PilP is a protein involved in building type IV pili, and the target here came from the Enterobacteriaceae version, possibly a single domain of it. The site was a patch of strands with flanking loops, and the binder was an antibody Fv.

The target sequence: MTASLPSVSEQPTSKNRKELPIIMEINGKDKRLNAVLRMADGRQTSVTTGSQLPGTSVTVKSISLSGVTLSDGTTLTF

The starting binder: VH: QVQLVQSGAEVKKPGASVKVSCKASGYTFLLRIMNWVRQAPGQGLEWMGNIQPHNGKTNYNEKFKNRVTMTRDTSTSTVYMELSSLRSEDTAVYYCARVKGRNIHYWGQGTLVTVSS VL: DIVMTQSPDSLAVSLGERATINCKSSQSLLYGNPANNFLTWYQQKPGQPPKLLIYWASTRASGVPDRFSGSGSGTDFTLTISSLQAEDVAVYYCQNGYRPPYTFGGGTKVEIK

Structure prediction before any mutation:
């Protein structure tokens, strides 16, 4: 089944109202996690810590089994 | 290679509880959310809830919130669904189902639970 | 809760003819850009678990024949079988993937006429 979506209007750390990426999967093990993100424009990209999100200056700060934290303070969850 | 193997069929009386197990293999158990879906005979599919295996966090359909408990045992890669205060309308096949991406892709074989007086 | 309404409840279609199944959601399943419709289609044959058919409203799952296609956006979605085959006799379900509870439509039984 599909996981829950973050609500754009309910994201506590978002500084603007752009549509947030959606976490499709978190893969890997231990300290080598990657996340597959679906961007608001429909593009999918695989990211690791430090990756820059396509079309933005925002980078991935951390990836855990619970979600992804971005450099702008946004937390993405399932 | 992904397999979800469920426990066997159960016959229960009204008011009892049932606990169905779902043992996962062929993938990294902690990485994927597990869903439970049921189907009464001749009826449609009904989403019951899901569980995140790494932290045990659950999300239940409100219809079952006071009667359902989903748990997991990470050492055996097994998810459980317990439904209490059973009624005849709880007679159904219960499926565990794992997502790939955001969609259910892998289903267990189903567990028939029959509730009869 | 998002209510998913399928129509028809059943339909009979001659082999090789088009089958059309509709699914309507009580709330939009579109997130952001038009490519993100959280609508999934499943096929279920008797005695079997459901099988994933279409996701994101229009993307075929791996191994699903080209005769299956999904379309629609927002609240109105369609599953089309362009040339019905004997093995397509099944019940088809749509599902909301937008927010919990992740509700299913009531199903559409497809039979050979």
């Amino acid at each position: 089944m599909t996981a829950s979506l973050p609500s754009v209007s309910e994201q506590p750390t978002s500084k603007n109202r752009k549509e947030l990426p959606i976490i499709m999967e978190i893969n890997g093990k231990d300290k080598r996690l990657n996340a597959v993100l679906r961007m608001a424009d429909g593009r999918q990209t695989s990211v690791t810590t430090g990756s820059q999100l396509p079309g933005t200056s925002v980078t991935v700060k951390s990836i855990s089994l619970s979600g992804v934290t971005l450099s702008d303070g946004t937390t993405l969850t399932f | 290679q992904v397999q979800l193997v469920q426990s066997g069929a159960e016959v229960k009386k009204p008011g009892a509880s049932v606990k169905v197990s779902c043992k996962a293999s062929g993938y990294t158990f902690l990485l994927r959310i597990m869903n439970w879906v049921r189907q009464a005979p001749g009826q449609g599919l009904e989403w019951m809830g899901n569980i995140q295996p790494h932290n045990g966090k659950t999300n239940y359909n409100e219809k079952f919130k006071n009667r359902v408990t989903m748990t997991r045992d990470t050492s055996t890669s097994t998810v459980y669904m317990e439904l209490s205060s059973l009624r005849s309308e709880d007679t159904a096949v219960y499926y565990c189902a794992r997502v790939k991406g955001r969609n259910i892709h892998y289903w267990g074989q189903g567990t028939l639970v029959t509730v009869s007086s | 809760d998002i209510v998913m309404t399928q129509s028809p409840d059943s339909l009979a279609v001659s082999l090789g003819e088009r089958a059309t199944i509709n699914c309507k959601s009580s709330q939009s399943l579109l997130y952001g850009n038009p490519a993100n419709n959280f609508l999934t289609w499943y096929q279920q044959k008797p005695g079997q678990p459901p099988k994933l058919l279409i996701y994101w409203a229009s993307t075929r799952a791996s191994g699903v024949p080209d005769r299956f296609s999904g379309s629609g956006s927002g609240t109105d979605f369609t599953l089309t079988i362009s040339s019905l085959q004997a093995e397509d006799v099944a019940v088809y379900y749509c599902q909301n993937g937008y927010r919990p509870p992740y509700t299913f439509g009531g199903g559409t039984k497809v039979e050979i006429k």

Residues are numbered sequentially along each chain, not by an antibody scheme. All structures and binding effects described here were computed, and none was measured.

The first variant combined light-chain F38M and W56Y. Phe38, in CDR-L1, had rested against the target's Leu5 and Ile22, and Trp56, in CDR-L2, against Met24 and Arg38. With these changes, the binder appeared in the model to bind much less tightly. No reliable pose emerged. Reducing both aromatic side chains may have left this largely nonpolar patch poorly covered.

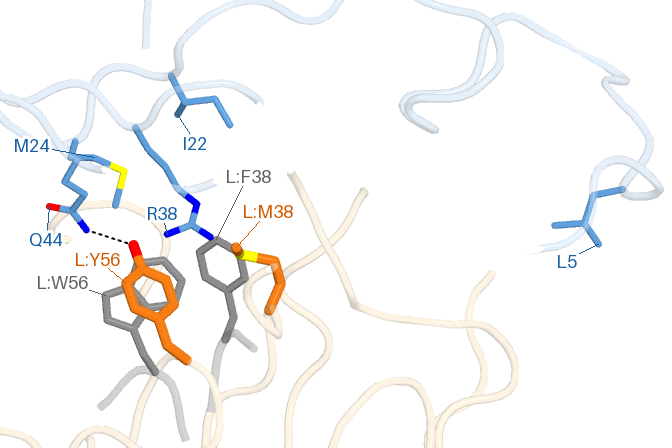
Light-chain W56Y and F38M near the target's Leu5, Ile22, Met24 and Arg38, with old side chains gray, new ones orange and target residues blue. In every panel, a dashed line is a polar contact in that particular model; the text goes by what most predictions agree on, which may be fewer bonds.

Next came heavy-chain A97Q, at a position without steady target contact, and light-chain Y102E. Tyr102 had lain against the target's Met1, Thr2 and Ala3 and hydrogen-bonded to the backbone of Ala3 and Ser4. The pair seemed to hurt predicted binding badly, and the complex could not be modelled with confidence. Glutamate may have been too polar there, or glutamine may have crowded the base of CDR-H3.

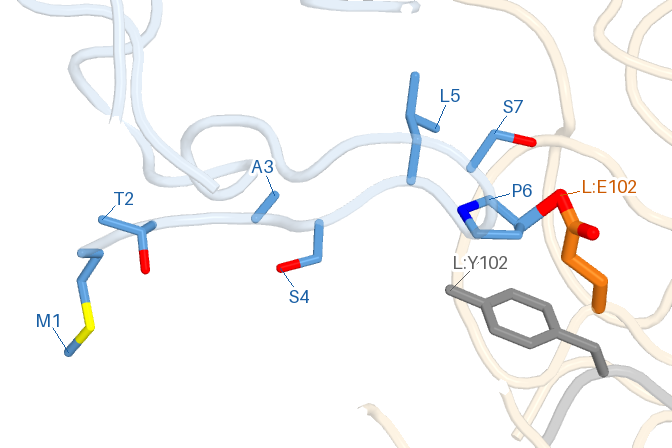
Light-chain Y102E beside the target's Met1 to Ser7.

Heavy-chain G101L was paired with light-chain N33A. Both old residues had made backbone hydrogen bonds, Gly101 to the target's Glu25 and Asn33 to Ala40. As a result of the changes, predicted affinity was neither gained nor lost. Both bonds survived, plausibly because they needed no particular side chain. Leu101 added contact with the target's Met24 and Glu25, and Ala33 with Asp41, while light-chain Tyr31 lost Leu5.

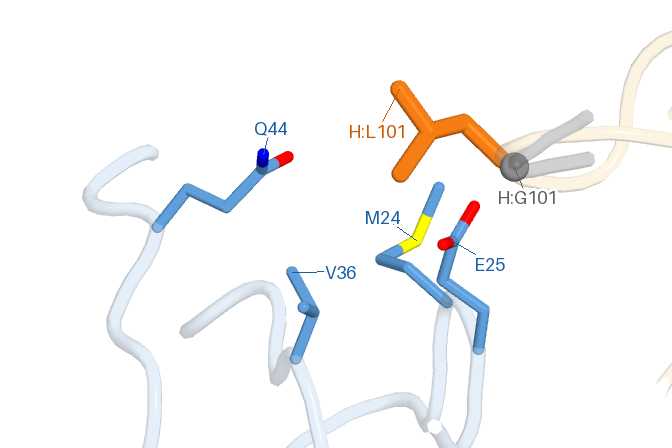
Heavy-chain G101L near the target's Met24, Glu25 and Val36.

Another variant made light-chain N36D and P100G. Asn36 had hydrogen-bonded to the target's Arg38 and the backbone of Ala40, while Pro100 only grazed Ser4. Binding was expected to decrease sharply relative to the running best, and no dependable pose was found. Aspartate looks attractive beside arginine, but its side chain cannot donate a hydrogen bond to a backbone carbonyl. Glycine could also have loosened CDR-L3.

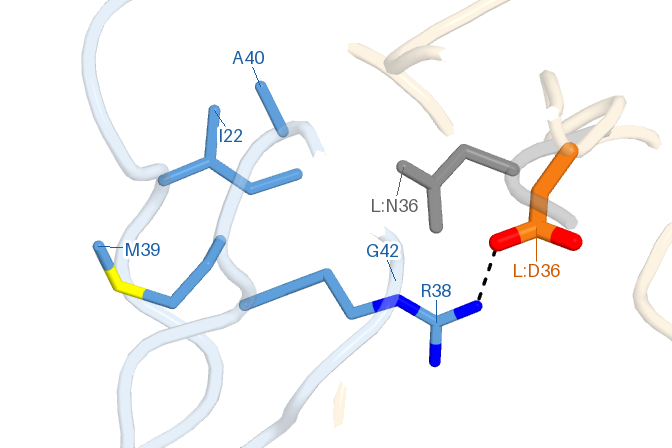
Light-chain N36D near the target's Arg38, Met39 and Ala40.

Heavy-chain H54D and R102I came with light-chain W56Q. His54 had touched the target's Leu65 and hydrogen-bonded to Ser66, and Trp56 had covered Met24 and Arg38. Arg102 had lain against Thr2, Ala3, Ile22 and Met24, bonding to the backbone of Thr2, Ala3, Ser4 and Ile23. In simulations, this variant bound far less favorably than the running best, with no clear placement. Losing arginine's reach and hydrogen-bond donors was a plausible cause, though not an isolated one.

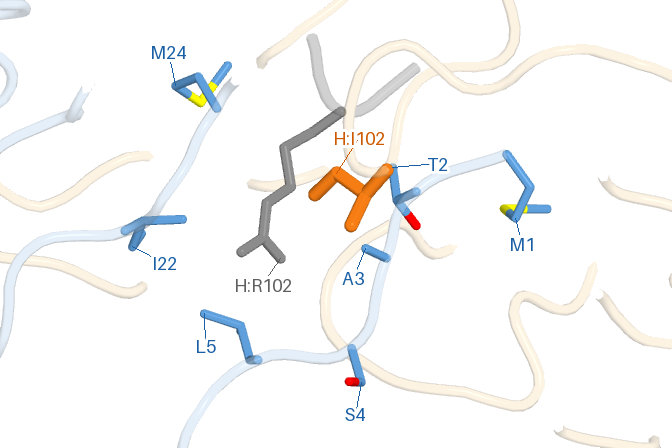
Heavy-chain R102I, laid onto the earlier design's pose, near the target's Met1 to Leu5, Ile22 and Met24.

Heavy-chain V99T and G101S were then combined with light-chain P34E. Val99 had touched the target's Met1, Gly101 had bonded to Glu25 through its backbone, and Pro34 had no steady partner. The changes were predicted to leave affinity higher, and all were carried forward. Ser101 lay against Glu25 and hydrogen-bonded to it, Thr99 only brushed Thr2, and Glu34 made no lasting contact. A hydroxyl suits a carboxylate, so serine may have contributed.

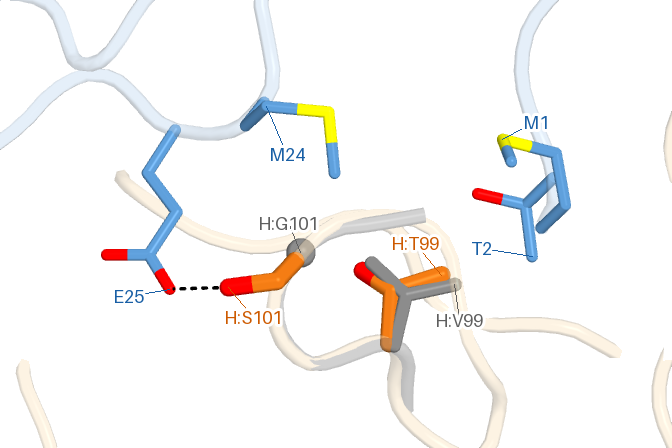
Heavy-chain G101S and V99T near the target's Met1, Thr2, Met24 and Glu25.

On this new background came heavy-chain S101R and N103V with light-chain N33T. Ser101 had bonded to the target's Glu25, Asn103 had skimmed Met1, and Asn33 had engaged Ala40 and Asp41. With these changes, the modelled binder appeared to bind just as tightly. Arg101 formed a salt bridge with Glu25 and reached Met24 and Val36, Val103 had no steady contact, and Thr33 kept only the backbone bond to Ala40. Gains and losses may have cancelled.

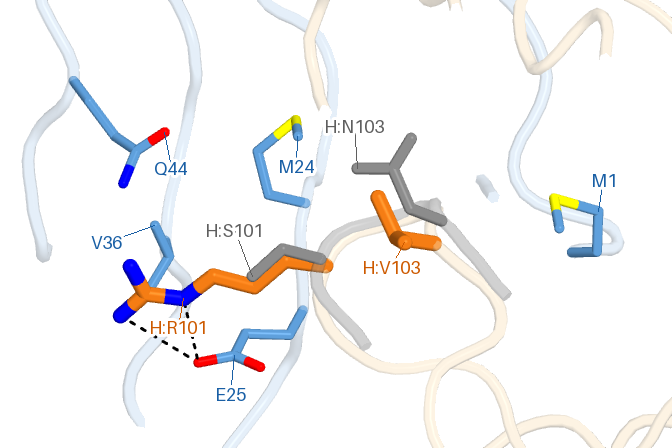
Heavy-chain S101R and N103V near the target's Met1, Met24, Glu25 and Val36.

Light-chain N33G and Y102H altered the asparagine beside the target's Ala40 and Asp41 and the tyrosine along Met1 to Ser4. The pair seemed to do nothing to predicted binding. The pose shifted and His102 had no steady contact, but Gly33 still bonded to the Ala40 backbone. Neither original side chain appeared essential.

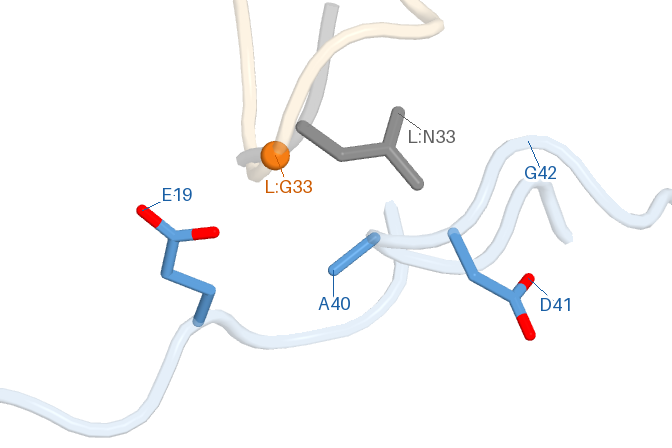
Light-chain N33G near the target's Ala40, Asp41 and Gly42.

Heavy-chain H54T accompanied light-chain N36W. His54 had met the target's Leu65 and Ser66, while Asn36 had bonded to Arg38 and the backbone of Met39 and Ala40. Computed affinity was neither gained nor lost. In a shifted pose, Thr54 touched Leu65 and Ser66 without the hydrogen bond. Trp36 spread across Arg38, Gly42 and Gln44 and still bonded to the Met39 backbone. Like asparagine, tryptophan has a side-chain donor, which may explain its tolerance.

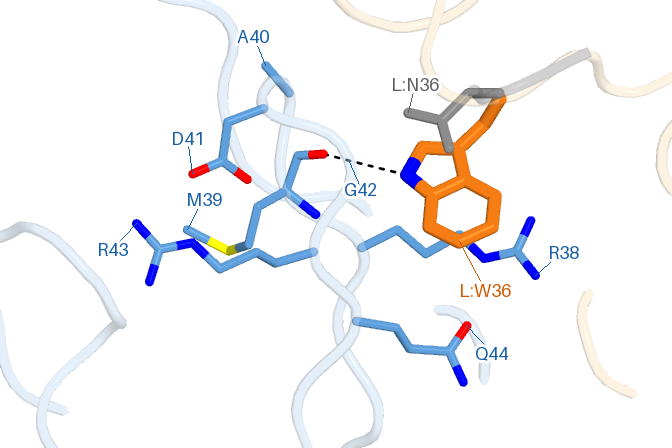
Light-chain N36W near the target's Arg38 to Gln44.

The heavy chain then received H54Y, K100R and R102L. His54 had contacted the target's Leu65 and Ser66, and Lys100 had grazed Glu25. Arg102 had rested on Ile22 and Met24 while bonding to nearby backbone. Binding was expected to fall far below the running best, and the model gave no trustworthy pose. A second nonpolar replacement strengthened the suspicion that Arg102 mattered, although His54 had again changed with it.

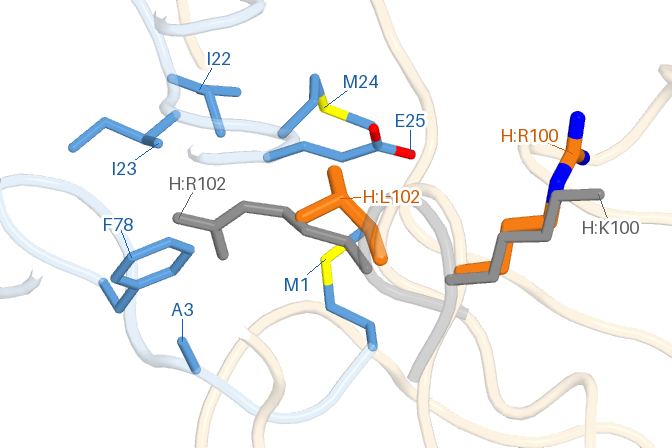
Heavy-chain R102L and K100R, laid onto the earlier design's pose, near the target's Ile22 to Glu25.

Light-chain Y31R, G32E and W56K followed. Tyr31 had lain against the target's Leu5, Glu19, Leu20 and Ile22, bonding to the Leu20 backbone. Gly32 had brushed Glu19 and Ala40, and Trp56 had covered Met24 and Arg38. In simulations, this variant bound much less favorably and could not be placed reliably. Charge probably suited these surfaces poorly: Arg31 would face nonpolar residues, Glu32 would approach the target's Glu19, and Lys56 its Arg38.

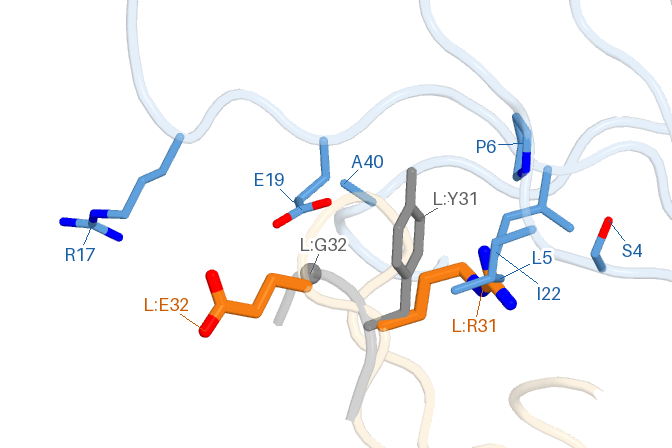
Light-chain Y31R and G32E, laid onto the earlier design's pose, near the target's Leu5, Glu19, Ile22 and Ala40.

Light-chain Y98F and Y102L replaced tyrosines that had touched the target's Leu5 and Met1 to Ser4, respectively. It would seem that they left predicted affinity where it was. Phe98 still met Leu5, while Leu102 kept only a contact with Thr2. As with histidine at 102, losing the hydrogen bonds to the target's N-terminal stretch apparently cost little.

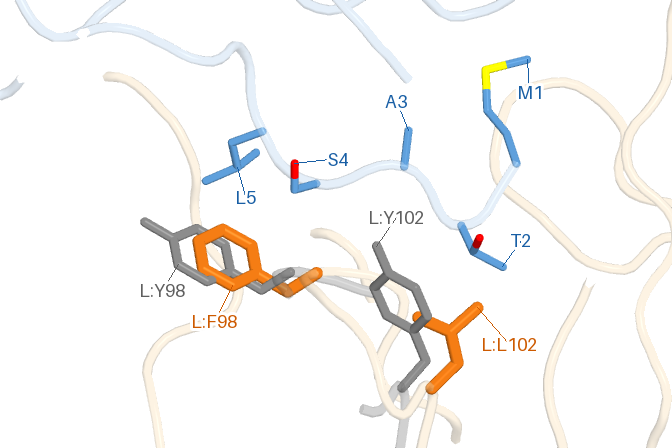
Light-chain Y102L and Y98F beside the target's Met1 to Leu5.

Heavy-chain S101L was combined with light-chain W56Q. Ser101 had bonded to the target's Glu25, and Trp56 had rested on Met24 and Arg38. With these changes, the binder was predicted to bind more tightly, and both were kept. Leu101 lay against Glu25 and Val36 and bonded to Glu25 through its backbone, while Gln56 touched Arg38. The pose shifted, bringing light-chain Tyr31 onto Arg38 and Met39 and taking light-chain Phe38 and Tyr98 off Leu5. Both substitutions had appeared earlier, with different partners and no gain, so the benefit probably depended on context.

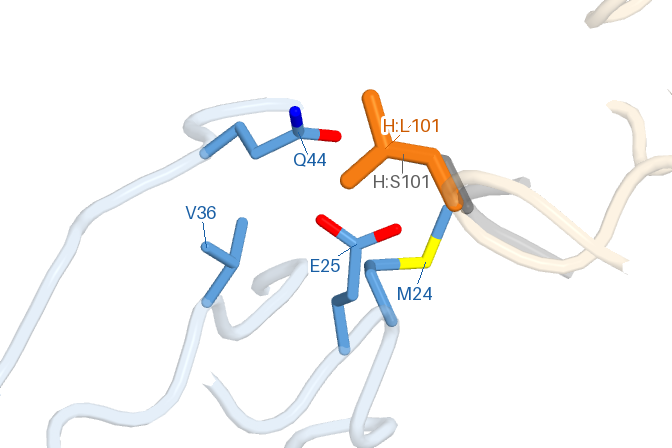
Heavy-chain S101L near the target's Met24, Glu25 and Val36.

Heavy-chain N55G came with light-chain F38P. Asn55 had hydrogen-bonded to the target's Ser66, and Phe38 now lay against Ile22, Met24 and Arg38. The pair seemed to hurt predicted binding severely, leaving no credible pose. Proline would remove the aromatic surface and could distort the backbone. This fitted the earlier result with methionine, though the lost Ser66 bond may also have counted.

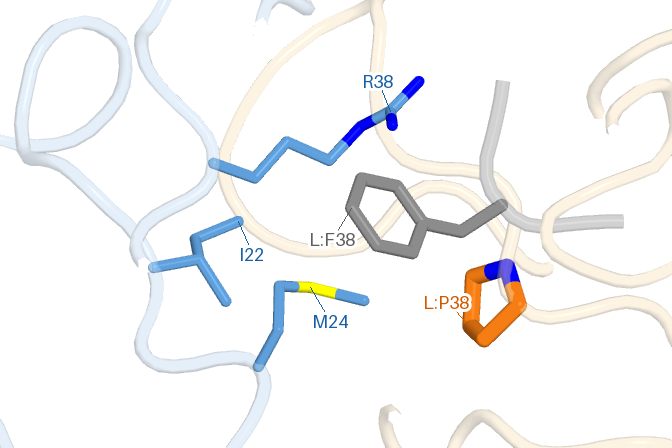
Light-chain F38P near the target's Ile22, Met24 and Arg38.

Heavy-chain H105Y, at a position without steady target contact, was paired with light-chain Y31F. Tyr31 had touched the target's Glu19, Leu20, Ile22 and Arg38 to Ala40, bonding to the backbone of Leu20, Arg38 and Ala40. As a result, predicted affinity was gained, and both changes were kept. Phe31 lost the hydrogen bonds and the Arg38 contact but retained the rest, suggesting that the ring mattered more than the hydroxyl. Tyr105 made no steady contact, so the contacts did not explain the gain.

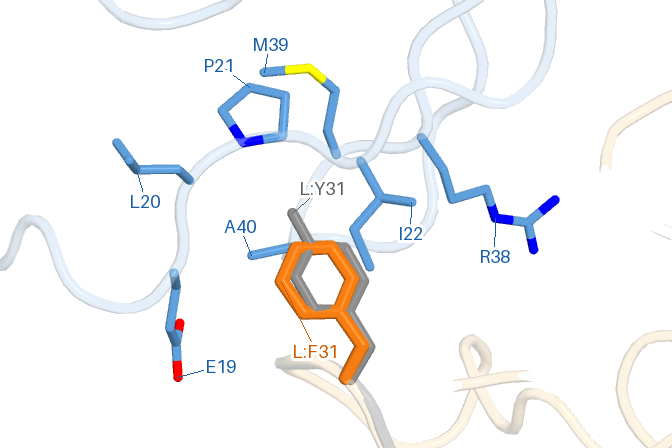
Light-chain Y31F near the target's Glu19 to Ile22 and Arg38 to Ala40.

That variant was the overall best, predicted to bind far better than the start and with a confidently modelled interface. It carried heavy-chain V99T, G101L and H105Y and light-chain Y31F, P34E and W56Q.

Its sequence: VH: QVQLVQSGAEVKKPGASVKVSCKASGYTFLLRIMNWVRQAPGQGLEWMGNIQPHNGKTNYNEKFKNRVTMTRDTSTSTVYMELSSLRSEDTAVYYCARTKLRNIYYWGQGTLVTVSS VL: DIVMTQSPDSLAVSLGERATINCKSSQSLLFGNEANNFLTWYQQKPGQPPKLLIYQASTRASGVPDRFSGSGSGTDFTLTISSLQAEDVAVYYCQNGYRPPYTFGGGTKVEIK

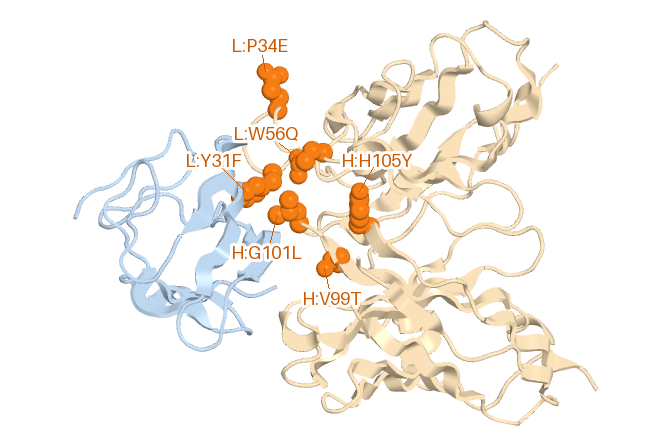
The whole final complex, with the target pale blue, the binder pale orange and the side chains that differ from the start as orange spheres.

The predictions favored covering the target's Ile22, Met24 and Arg38 to Ala40 with aromatic rings at light-chain 31 and 38, alongside arginine at heavy-chain 102. Light-chain 36 appeared to want a hydrogen-bond donor. The target's Glu25 was held by a salt bridge from heavy-chain Arg32, which was never varied, and by heavy-chain 101, where several side chains fitted and the best design had leucine reaching Val36. Heavy-chain His54 and Asn55 engaged Ser66, although threonine was tolerated at 54. Light-chain 33 worked mainly through its backbone, light-chain 56 did not need tryptophan once the pose shifted, and the target's N-terminal stretch seemed dispensable.

The predictions disfavored variants that removed light-chain Phe38, made heavy-chain 102 nonpolar, or put charge at light-chain 31, 32, 36, 56 or 102. Every such change had come with others, so these cautions remained inferences.